The target was a lysozyme inhibitor LprI family protein from Acinetobacter baumannii.

Target sequence: MNECYKKEVQKSDKKIMQVYTNYKNTLSANEQKNLLEVQRSWISYKMKQCNFEVASYGTIAGQLHAQCMINMNNRRINELKYMQDCGLESSSNFCMNYRPA

Starting nanobody, numbered sequentially along the chain: QVQLVESGGGSVQAGGSLRLSCAASGNTSNLRLMGWFRQGPGKEREGVASISRLYGITYYTDSVKGRFTISQDNAKNTIYLQMNSLKPEDTAMYFCAGLALYINRDKSRSTTTYWGRGTQVTVSS

Predicted structure:
């Protein structure tokens, strides 16, 4: 059971790294440095948030922490994809006011 | 440069279906999004649907959700718009558009929007 959740977190971490790298590669060198700083700060926030959410739980805290990490990764993945597709200047409004939640 | 060629427009009665196609040619490697816009008589051009070439994520205007489906065939550099349950208010000139991103020599980014010439869709009651 513990090994199953570890593997799922590893898959999730690999996925967000791929999405982050894809977006980074579309940016200028200066923008890449700024994105790295943003991503580091977001990782720190994720860890603190998930630690906070499970602080009162006993034997299931590890499972809940893994679920929190995966859920936060999924939300951040959507933000990164949106920034890559729709953060560009466009006179044509390709994203039709869509923003990921 | 990118060329966009639409096809599949025509006339249909309300409740009917049409499928539009848009083939992209030329230097298509920098296209990030492709989509459909429409302009009805006396109206401003509006977005209808778009698709992310990398992620396949689709975007729709509210008035077509559930009736229209955008899709892509990356091997053919082609997008499609399946239009079902057509209404007279869907009558418009439909334009294919593509959004390209370029990285300049100074590492700045540029975007360019390419437009097709349009294909007419007419829905009669």
């Amino acid at each position: 059971m513990n090994e199953c959740y570890k593997k799922e977190v590893q898959k999730s971490d690999k996925k967000i790294m791929q999405v982050y790298t894809n977006y980074k590669n579309t940016l200028s060198a200066n923008e890449q440095k700024n994105l790295l700083e943003v991503q580091r700060s977001w990782i720190s926030y994720k860890m603190k948030q998930c630690n906070f959410e499970v602080a009162s739980y006993g034997t299931i805290a590890g499972q809940l922490h893994a679920q929190c990490m995966i859920n936060m990764n999924n939300r951040r993945i959507n933000e990164l994809k949106y920034m890559q597709d729709c953060g560009l200047e466009s006179s044509s409004n390709f994203c039709m006011n869509y923003r990921p939640a | 440069q990118v060329q966009l060629v639409e096809s599949g427009g025509g006339s249909v009665q309300a409740g009917g279906s049409l499928r539009l196609s848009c083939a992209a040619s030329g230097n298509t490697s920098n296209l990030r999004l492709m989509g459909w816009f429409r302009q009805g008589p006396g109206k401003e051009r509006e977005g209808v649907a778009s698709i992310s070439r990398l992620y396949g994520i689709t975007y729709y205007t509210d008035s077509v959700k559930g009736r229209f489906t955008i899709s892509q065939d990356n091997a053919k550099n082609t997008i499609y718009l399946q239009m079902n349950s057509l209404k007279p208010e869907d009558t418009a000139m439909y334009f294919c558009a593509g959004l390209a991103l370029y990285i300049n020599r100074d590492k700045s980014r540029s975007t360019t929007t390419y437009w097709g010439r349009g294909t007419q869709v007419t829905v009669s009651s």

All structures and effects on binding were computed, with each design judged by a model's assessment of its interface, and none was measured.

## Design 1: Y59R

Y59R, in the nanobody's CDR2, was predicted to weaken binding relative to the starting design, which served as the first reference. Y59 had rested against C86, C95 and Y98 of the target. The arginine variant could not be placed reliably, so its contacts were unknown. A flexible, charged side chain may have been a poor substitute for a flat ring on this largely nonpolar patch.

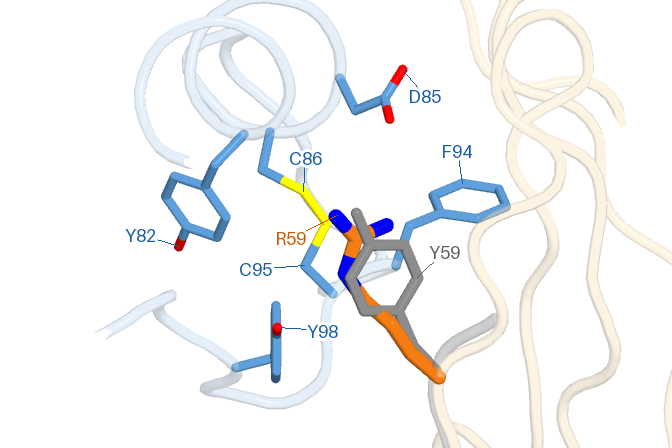
Y59R laid onto the reference pose near target D85, C86, C95 and Y98, with the old side chain in gray, the new one in orange and target residues in blue. Throughout, dashed lines are the polar contacts of just the one model drawn; only those that persist from model to model count as bonds in the text.

## Design 2: Y59F

Computed binding went down sharply with Y59F. Phenylalanine kept the ring that had met target C86, C95 and Y98, yet the model found no dependable arrangement for the complex. Since the change removed only the hydroxyl, that polar group appeared to matter in addition to the ring.

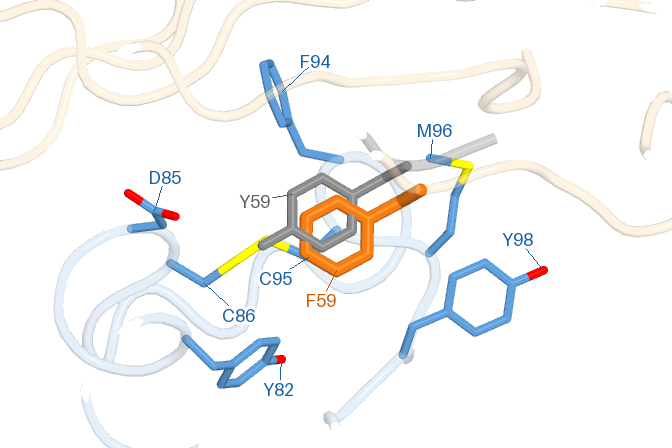
Y59F with target D85, C86, C95 and Y98.

## Design 3: Y55W

The CDR2 change Y55W was inferior to the reference by the score. Y55 had lain against target K81 and Q84 and formed a hydrogen bond with Q84. The tryptophan variant's position on the target was uncertain. Its larger ring system, with no hydroxyl at the tip, may have been unable to reproduce that combination of packing and hydrogen bonding.

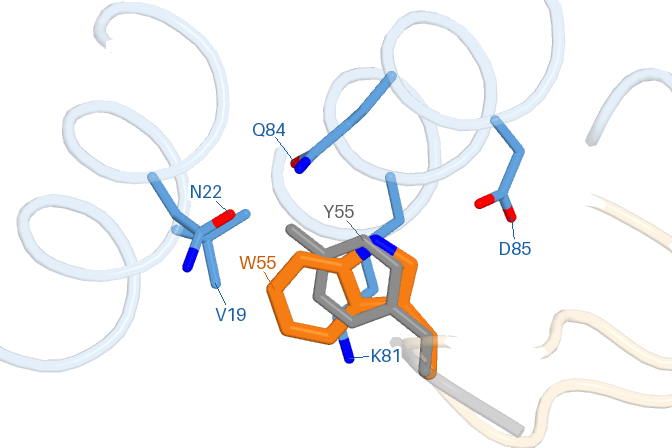
Y55W with target N22, K81, Q84 and D85.

## Design 4: I57Y

I57Y, also in CDR2, was predicted to be very damaging. I57 had packed against target K81, a lysine whose hydrocarbon stem can serve as a nonpolar surface. No trustworthy binding geometry emerged for the variant, so crowding by the longer tyrosine remained only a possible explanation.

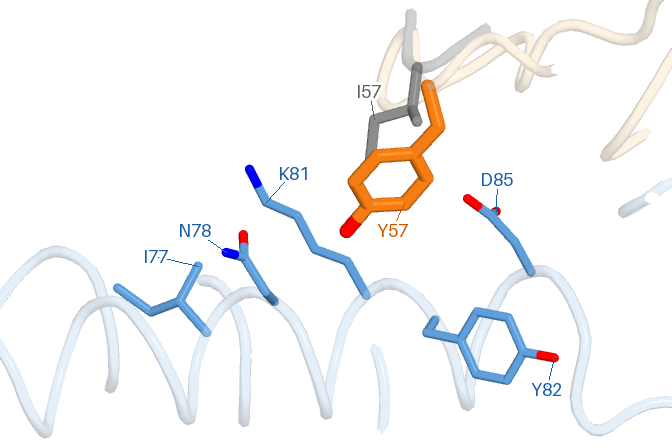
I57Y laid onto the reference pose near target N78, K81, Y82 and D85.

## Design 5: L54I

Computed binding was essentially unchanged by L54I in CDR2. The leucine had only grazed target N22 and Q84, and the isoleucine grazed Q84 alone. Exchanging two similar nonpolar residues at so light a contact evidently mattered little, and leucine was retained.

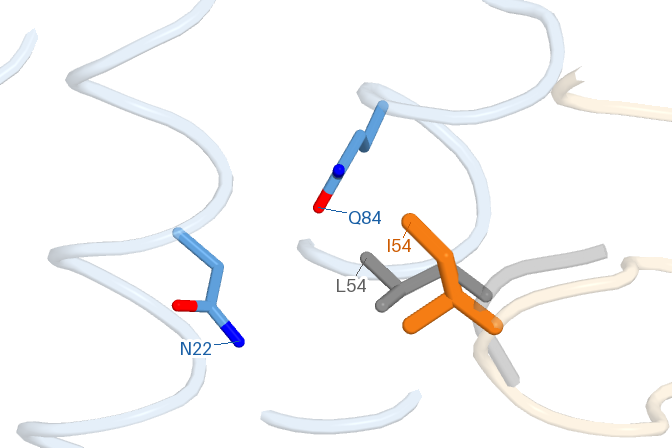
L54I with target N22 and Q84.

## Design 6: K107Y

In CDR3, K107Y was predicted to be harmful. K107 had made only a marginal contact with target S28, and the variant could not be positioned with confidence. The contacts did not explain the decline.

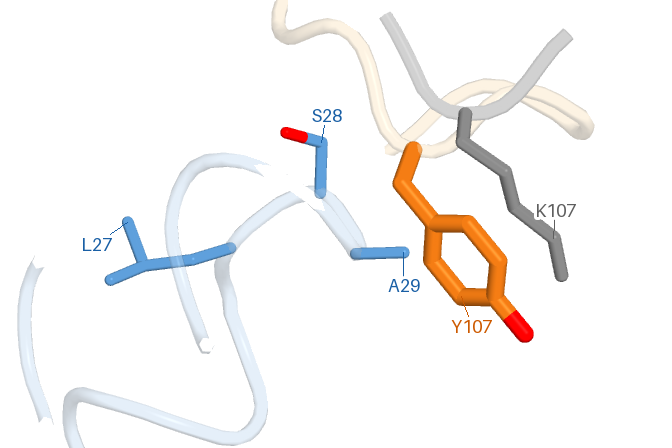
K107Y with target L27, S28 and A29.

## Design 7: S52G

S52G, in CDR2, was predicted to strengthen binding, and this design became the reference. S52 had formed a hydrogen bond with target D85, which the glycine only brushed. Elsewhere, nanobody L33 gained packing against target S91, and nanobody L54 against target N22. Nanobody Y55 gave up both its packing and its hydrogen bond with target Q84 and bonded to N22 instead.

Glycine has no side chain and allows backbone angles that other residues resist, so it may have let CDR2 settle more favorably. On that reading, the adjustment was worth more than the serine's hydrogen bond.

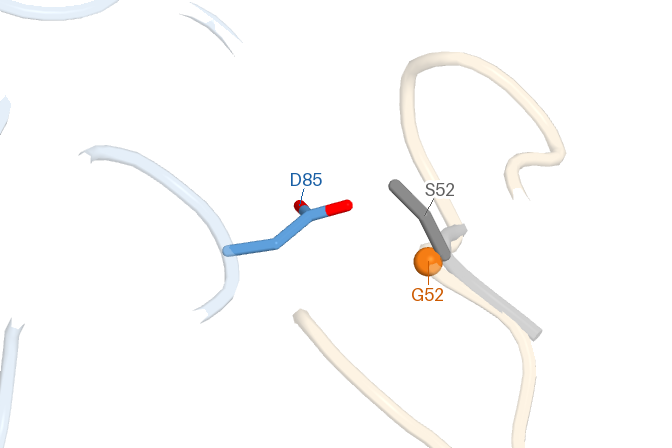
S52G with target D85.

## Design 8: T111H

The CDR3 change T111H was predicted to be tolerated, but it offered no gain over the S52G reference and was not kept. T111 had both packed against target S90 and hydrogen-bonded to it, whereas histidine kept only the packing. That hydrogen bond therefore seemed dispensable.

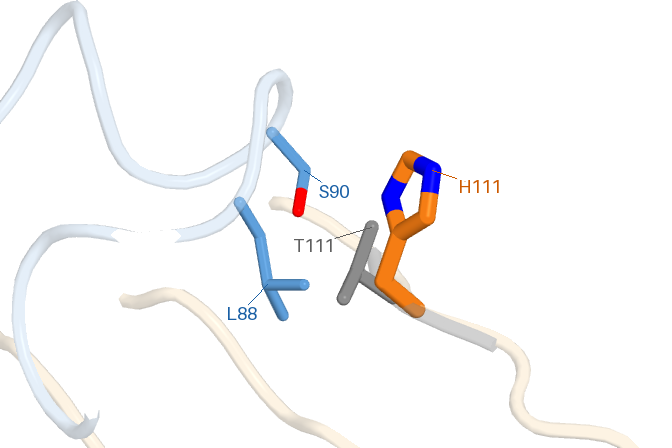
T111H with target L88 and S90.

## Design 9: L101Y

L101Y, in CDR3, was level with the reference by the score. Leucine had rested on target T26. Tyrosine instead packed against L88 and E89 and formed hydrogen bonds with E89 and the backbone of Q84. Meanwhile, nanobody L33 lost its packing on target S91, R109 its packing on target L27, and T111 its hydrogen bond to target S90. The gains and losses may have canceled, and the change was not adopted.

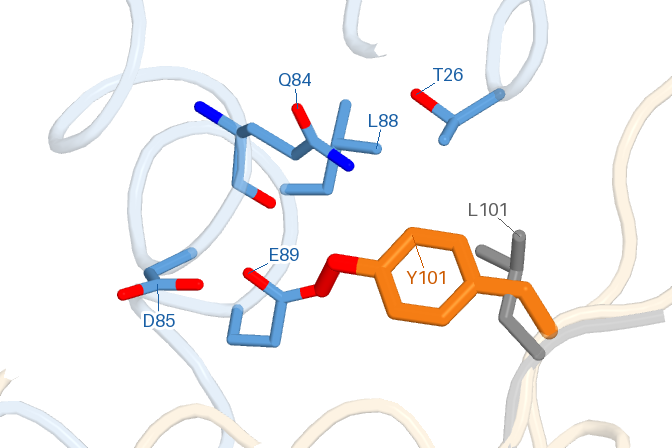
L101Y with target T26, Q84, L88 and E89.

## Design 10: Y55R

With Y55R, computed binding fell far below that of the reference. Y55 had been hydrogen-bonded to target N22 and packed against K81. Arginine preserved neither interaction and brought a positive charge close to that of K81, while nanobody L54 also lost its packing on target N22. Repulsion probably compounded the loss of the tyrosine's contacts.

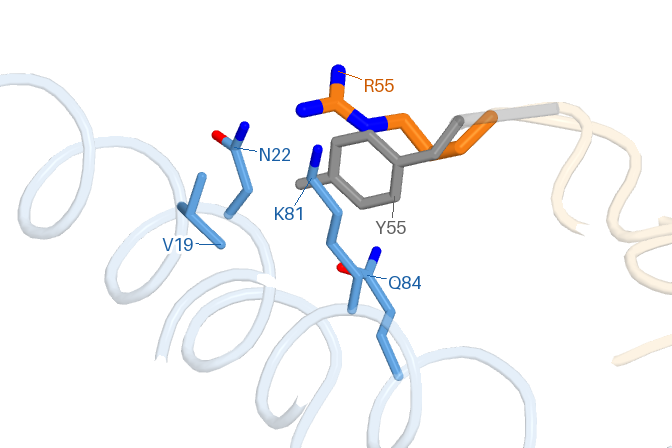
Y55R with target N22, K81 and Q84.

## Design 11: Y55D

Y55D was predicted to weaken binding greatly. Aspartate still packed against target K81, but it lacked the tyrosine's hydrogen bond to N22 and placed a negative charge near D85. Nanobody L33, L99 and R109 also lost their packing on target S91, S90 and L27, respectively. With both K81 and D85 nearby, this site apparently presented a repulsive neighbor to either charge.

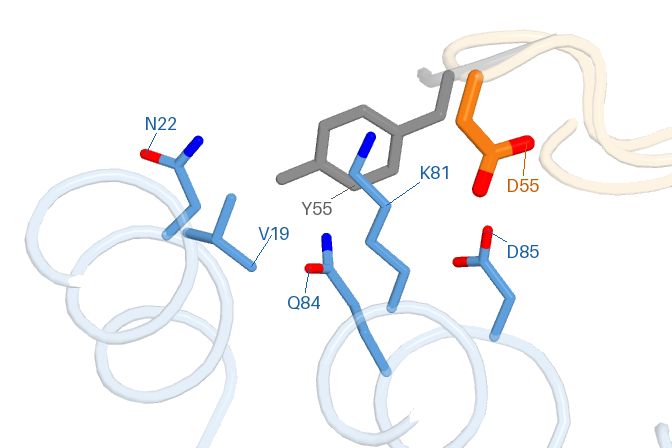
Y55D with target N22, K81 and D85.

## Design 12: L33F

The CDR1 change L33F was predicted to be harmless, though no better than the reference, and was set aside. Phenylalanine kept the leucine's packing against target D85, S91 and F94 and also reached C95. Nanobody L54 shifted from target N22 to Q84, and nanobody Y55 gained a hydrogen bond to Q84. However, nanobody Y59 stopped packing against target D85, as did R109 against target L27. The site seemed to have room for a larger nonpolar residue, at the price of other contacts.

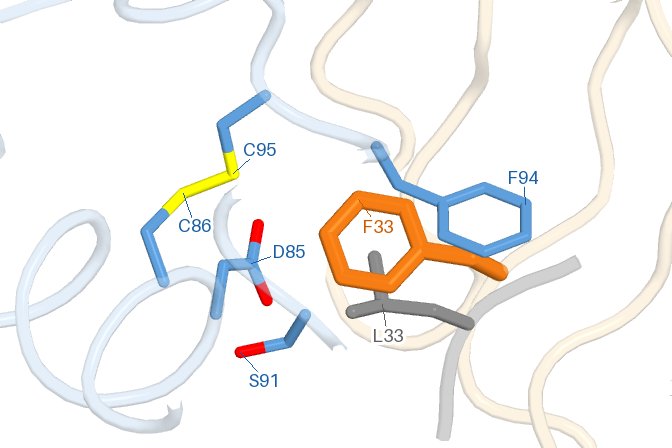
L33F with target D85, S91, F94 and C95.

## Design 13: Y55F

Computed binding went down with Y55F. The ring still lay against target K81 and now met Q84, but the hydrogen bond to N22 disappeared along with the hydroxyl. Nanobody L33 gained packing on target C95, whereas the L54 contact with target N22, the R109 contact with target L27 and the T111 hydrogen bond to target S90 were lost. The decline was smaller than with arginine or aspartate, suggesting that a neutral ring supplied part of what tyrosine provided.

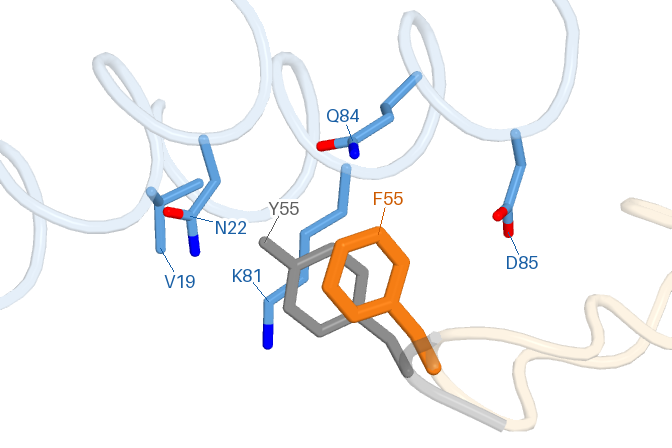
Y55F with target N22, K81 and Q84.

## Design 14: Y55I

Y55I was markedly inferior by the score. Like phenylalanine, isoleucine packed against target K81 and Q84 without the tyrosine's hydrogen bond to N22, and nanobody L54 again lost its packing on N22. Nonpolar character alone thus seemed insufficient. Phenylalanine and, in the starting background, tryptophan had been the least costly replacements, which pointed to a preference for an aromatic ring, ideally one bearing a hydroxyl.

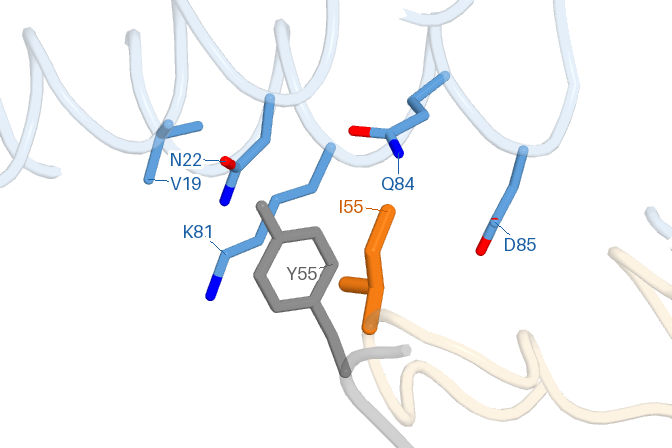
Y55I with target N22, K81 and Q84.

## Design 15: Y59A

Y59A was predicted to be highly damaging. In the S52G reference, Y59 formed a hydrogen bond with target D85 and packed against D85, C86, C95 and Y98. Alanine retained only the Y98 contact. Nanobody L33, L54 and L99 also lost their packing on target S91, N22 and S90, respectively.

Together with the earlier substitutions, this suggested that position 59 needed both a ring to cover the patch and a hydrogen-bond donor for D85. Arginine, which can donate hydrogen bonds, had been less costly than either phenylalanine or alanine, although its contacts were unknown.

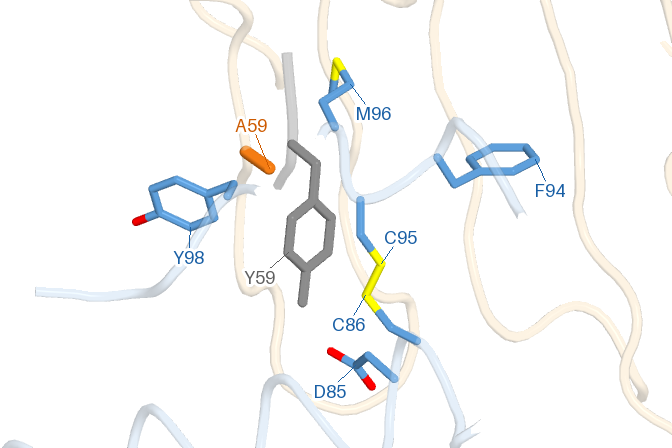
Y59A with target D85, C86, C95 and Y98.

## Design 16: L99W

L99W, in CDR3, left computed binding about where it had been. Tryptophan preserved the leucine's packing against target S90, S91 and F94, extended it to L88 and added a hydrogen bond to S90. Nanobody R109 lost its packing on target L27, which may have offset these additions. The bulkier residue was accommodated without benefit, so leucine stayed.

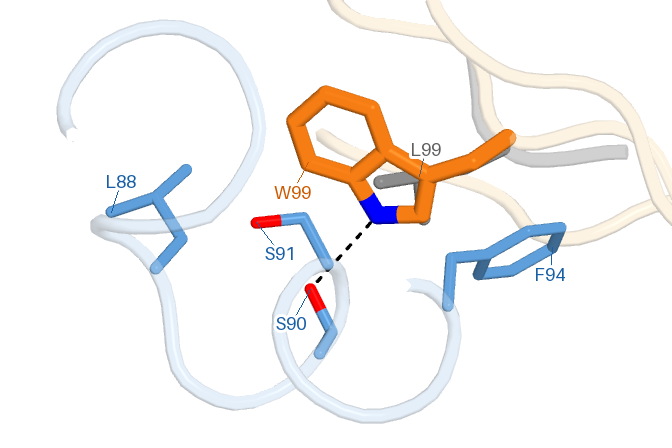
L99W with target L88, S90, S91 and F94.

## Design 17: R32Q

R32Q, in CDR1, was predicted to be advantageous, and the resulting S52G/R32Q design became the reference. R32 had been hydrogen-bonded to the backbone of target Q84 in the starting design, but it had no consistent target contact in the S52G background. Glutamine made only a glancing contact with Q84. The contacts did not account for the gain, though removing a long, charged side chain with no steady partner may have helped.

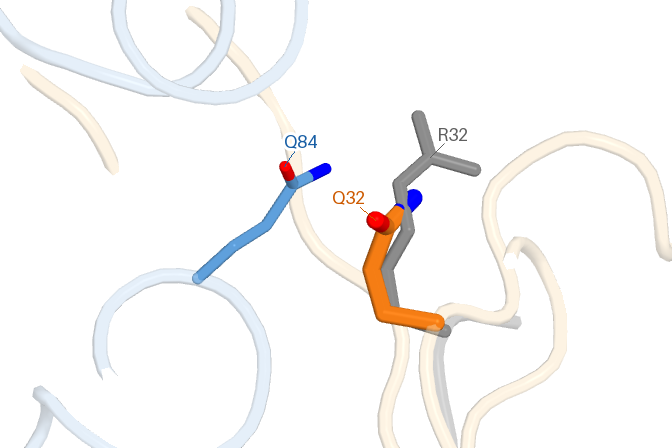
R32Q with target Q84.

## Design 18: T111Y

T111Y was predicted to be tolerated, with no advantage over the S52G/R32Q reference, and was not carried forward. The threonine's hydrogen bond to target S90 gave way to tyrosine packing against L88 and S90. As with histidine, a ring appeared able to stand in for the small polar residue at this position.

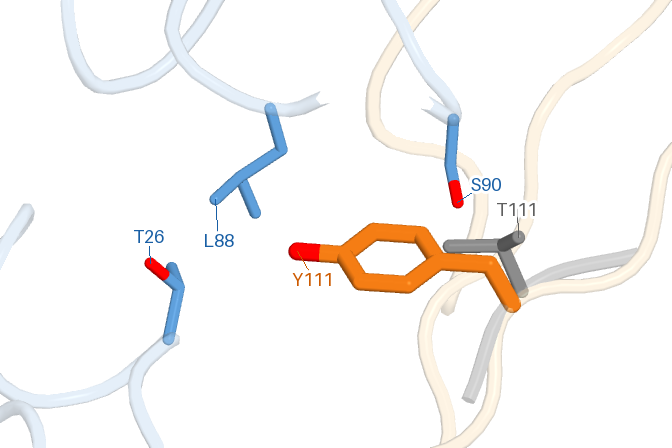
T111Y with target T26, L88 and S90.

## Design 19: T58W

Computed binding dropped steeply with T58W in CDR2. T58 had made no lasting contact with the target, whereas tryptophan packed against K81, Y82, D85, C86 and Y98 and formed a hydrogen bond with D85. Nanobody Q32 gained a hydrogen bond to the backbone of target Q84, and nanobody Y59 gained packing on target M96.

However, nanobody I57 lost its packing on target K81, and Y59 lost both its packing and its hydrogen bond with target D85. The tryptophan appeared to have displaced its neighbors from their partners, and its own extensive contacts did not compensate.

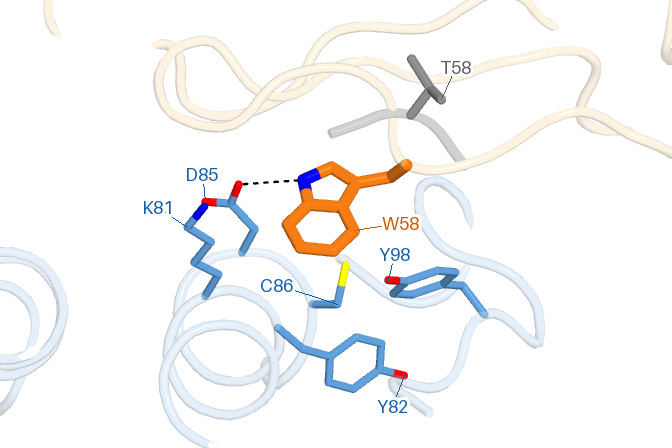
T58W with target K81, Y82, D85, C86 and Y98.

## Resulting design and target preferences

The best design overall was S52G/R32Q. Its predicted binding was far stronger than that of the starting nanobody, and its interface was modelled with moderate confidence.

Final sequence: QVQLVESGGGSVQAGGSLRLSCAASGNTSNLQLMGWFRQGPGKEREGVASIGRLYGITYYTDSVKGRFTISQDNAKNTIYLQMNSLKPEDTAMYFCAGLALYINRDKSRSTTTYWGRGTQVTVSS

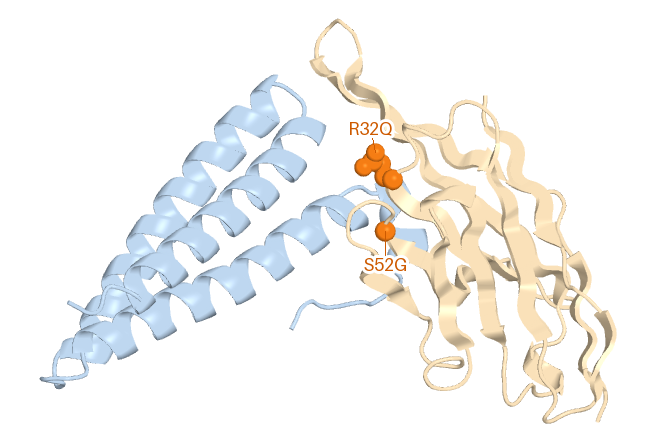
The whole final complex, with the target in pale blue, the nanobody in pale orange and the positions that differ from the start, S52G and R32Q, as orange spheres.

The predictions favored, above all, two tyrosines in CDR2. Nanobody Y59 covered target C86, C95 and Y98 while bonding to D85, and nanobody Y55 lay against target K81 while bonding to N22. Both positions appeared to need a ring and a hydroxyl, since every replacement lowered computed binding. Between them, isoleucine was favored over tyrosine at position 57 and threonine over tryptophan at 58. Glycine at 52 and, in that background, glutamine at 32 were preferred although they made little direct contact.

In the final model, target F94 was surrounded by nanobody L33, F37, S50, A97, L99 and T113, with S50 bonding to its backbone. Of these positions, only 33 and 99 were varied, and at both a leucine served as well as a larger aromatic residue. Nanobody R109 formed a salt bridge with target E31, bonded to the backbone of T26 and packed against L27 and L88, but its importance was not tested. Positions 54, 101 and 111 accepted the alternatives tried without gain.

The predictions argued against either charge at position 55, against losing the hydroxyl at 55 or 59, against bulky rings at 57 and 58, and against tyrosine in place of K107. They favored preserving the contacts of CDR2 with target N22, K81 and D85 over adding bulk, since none of the larger side chains improved computed binding.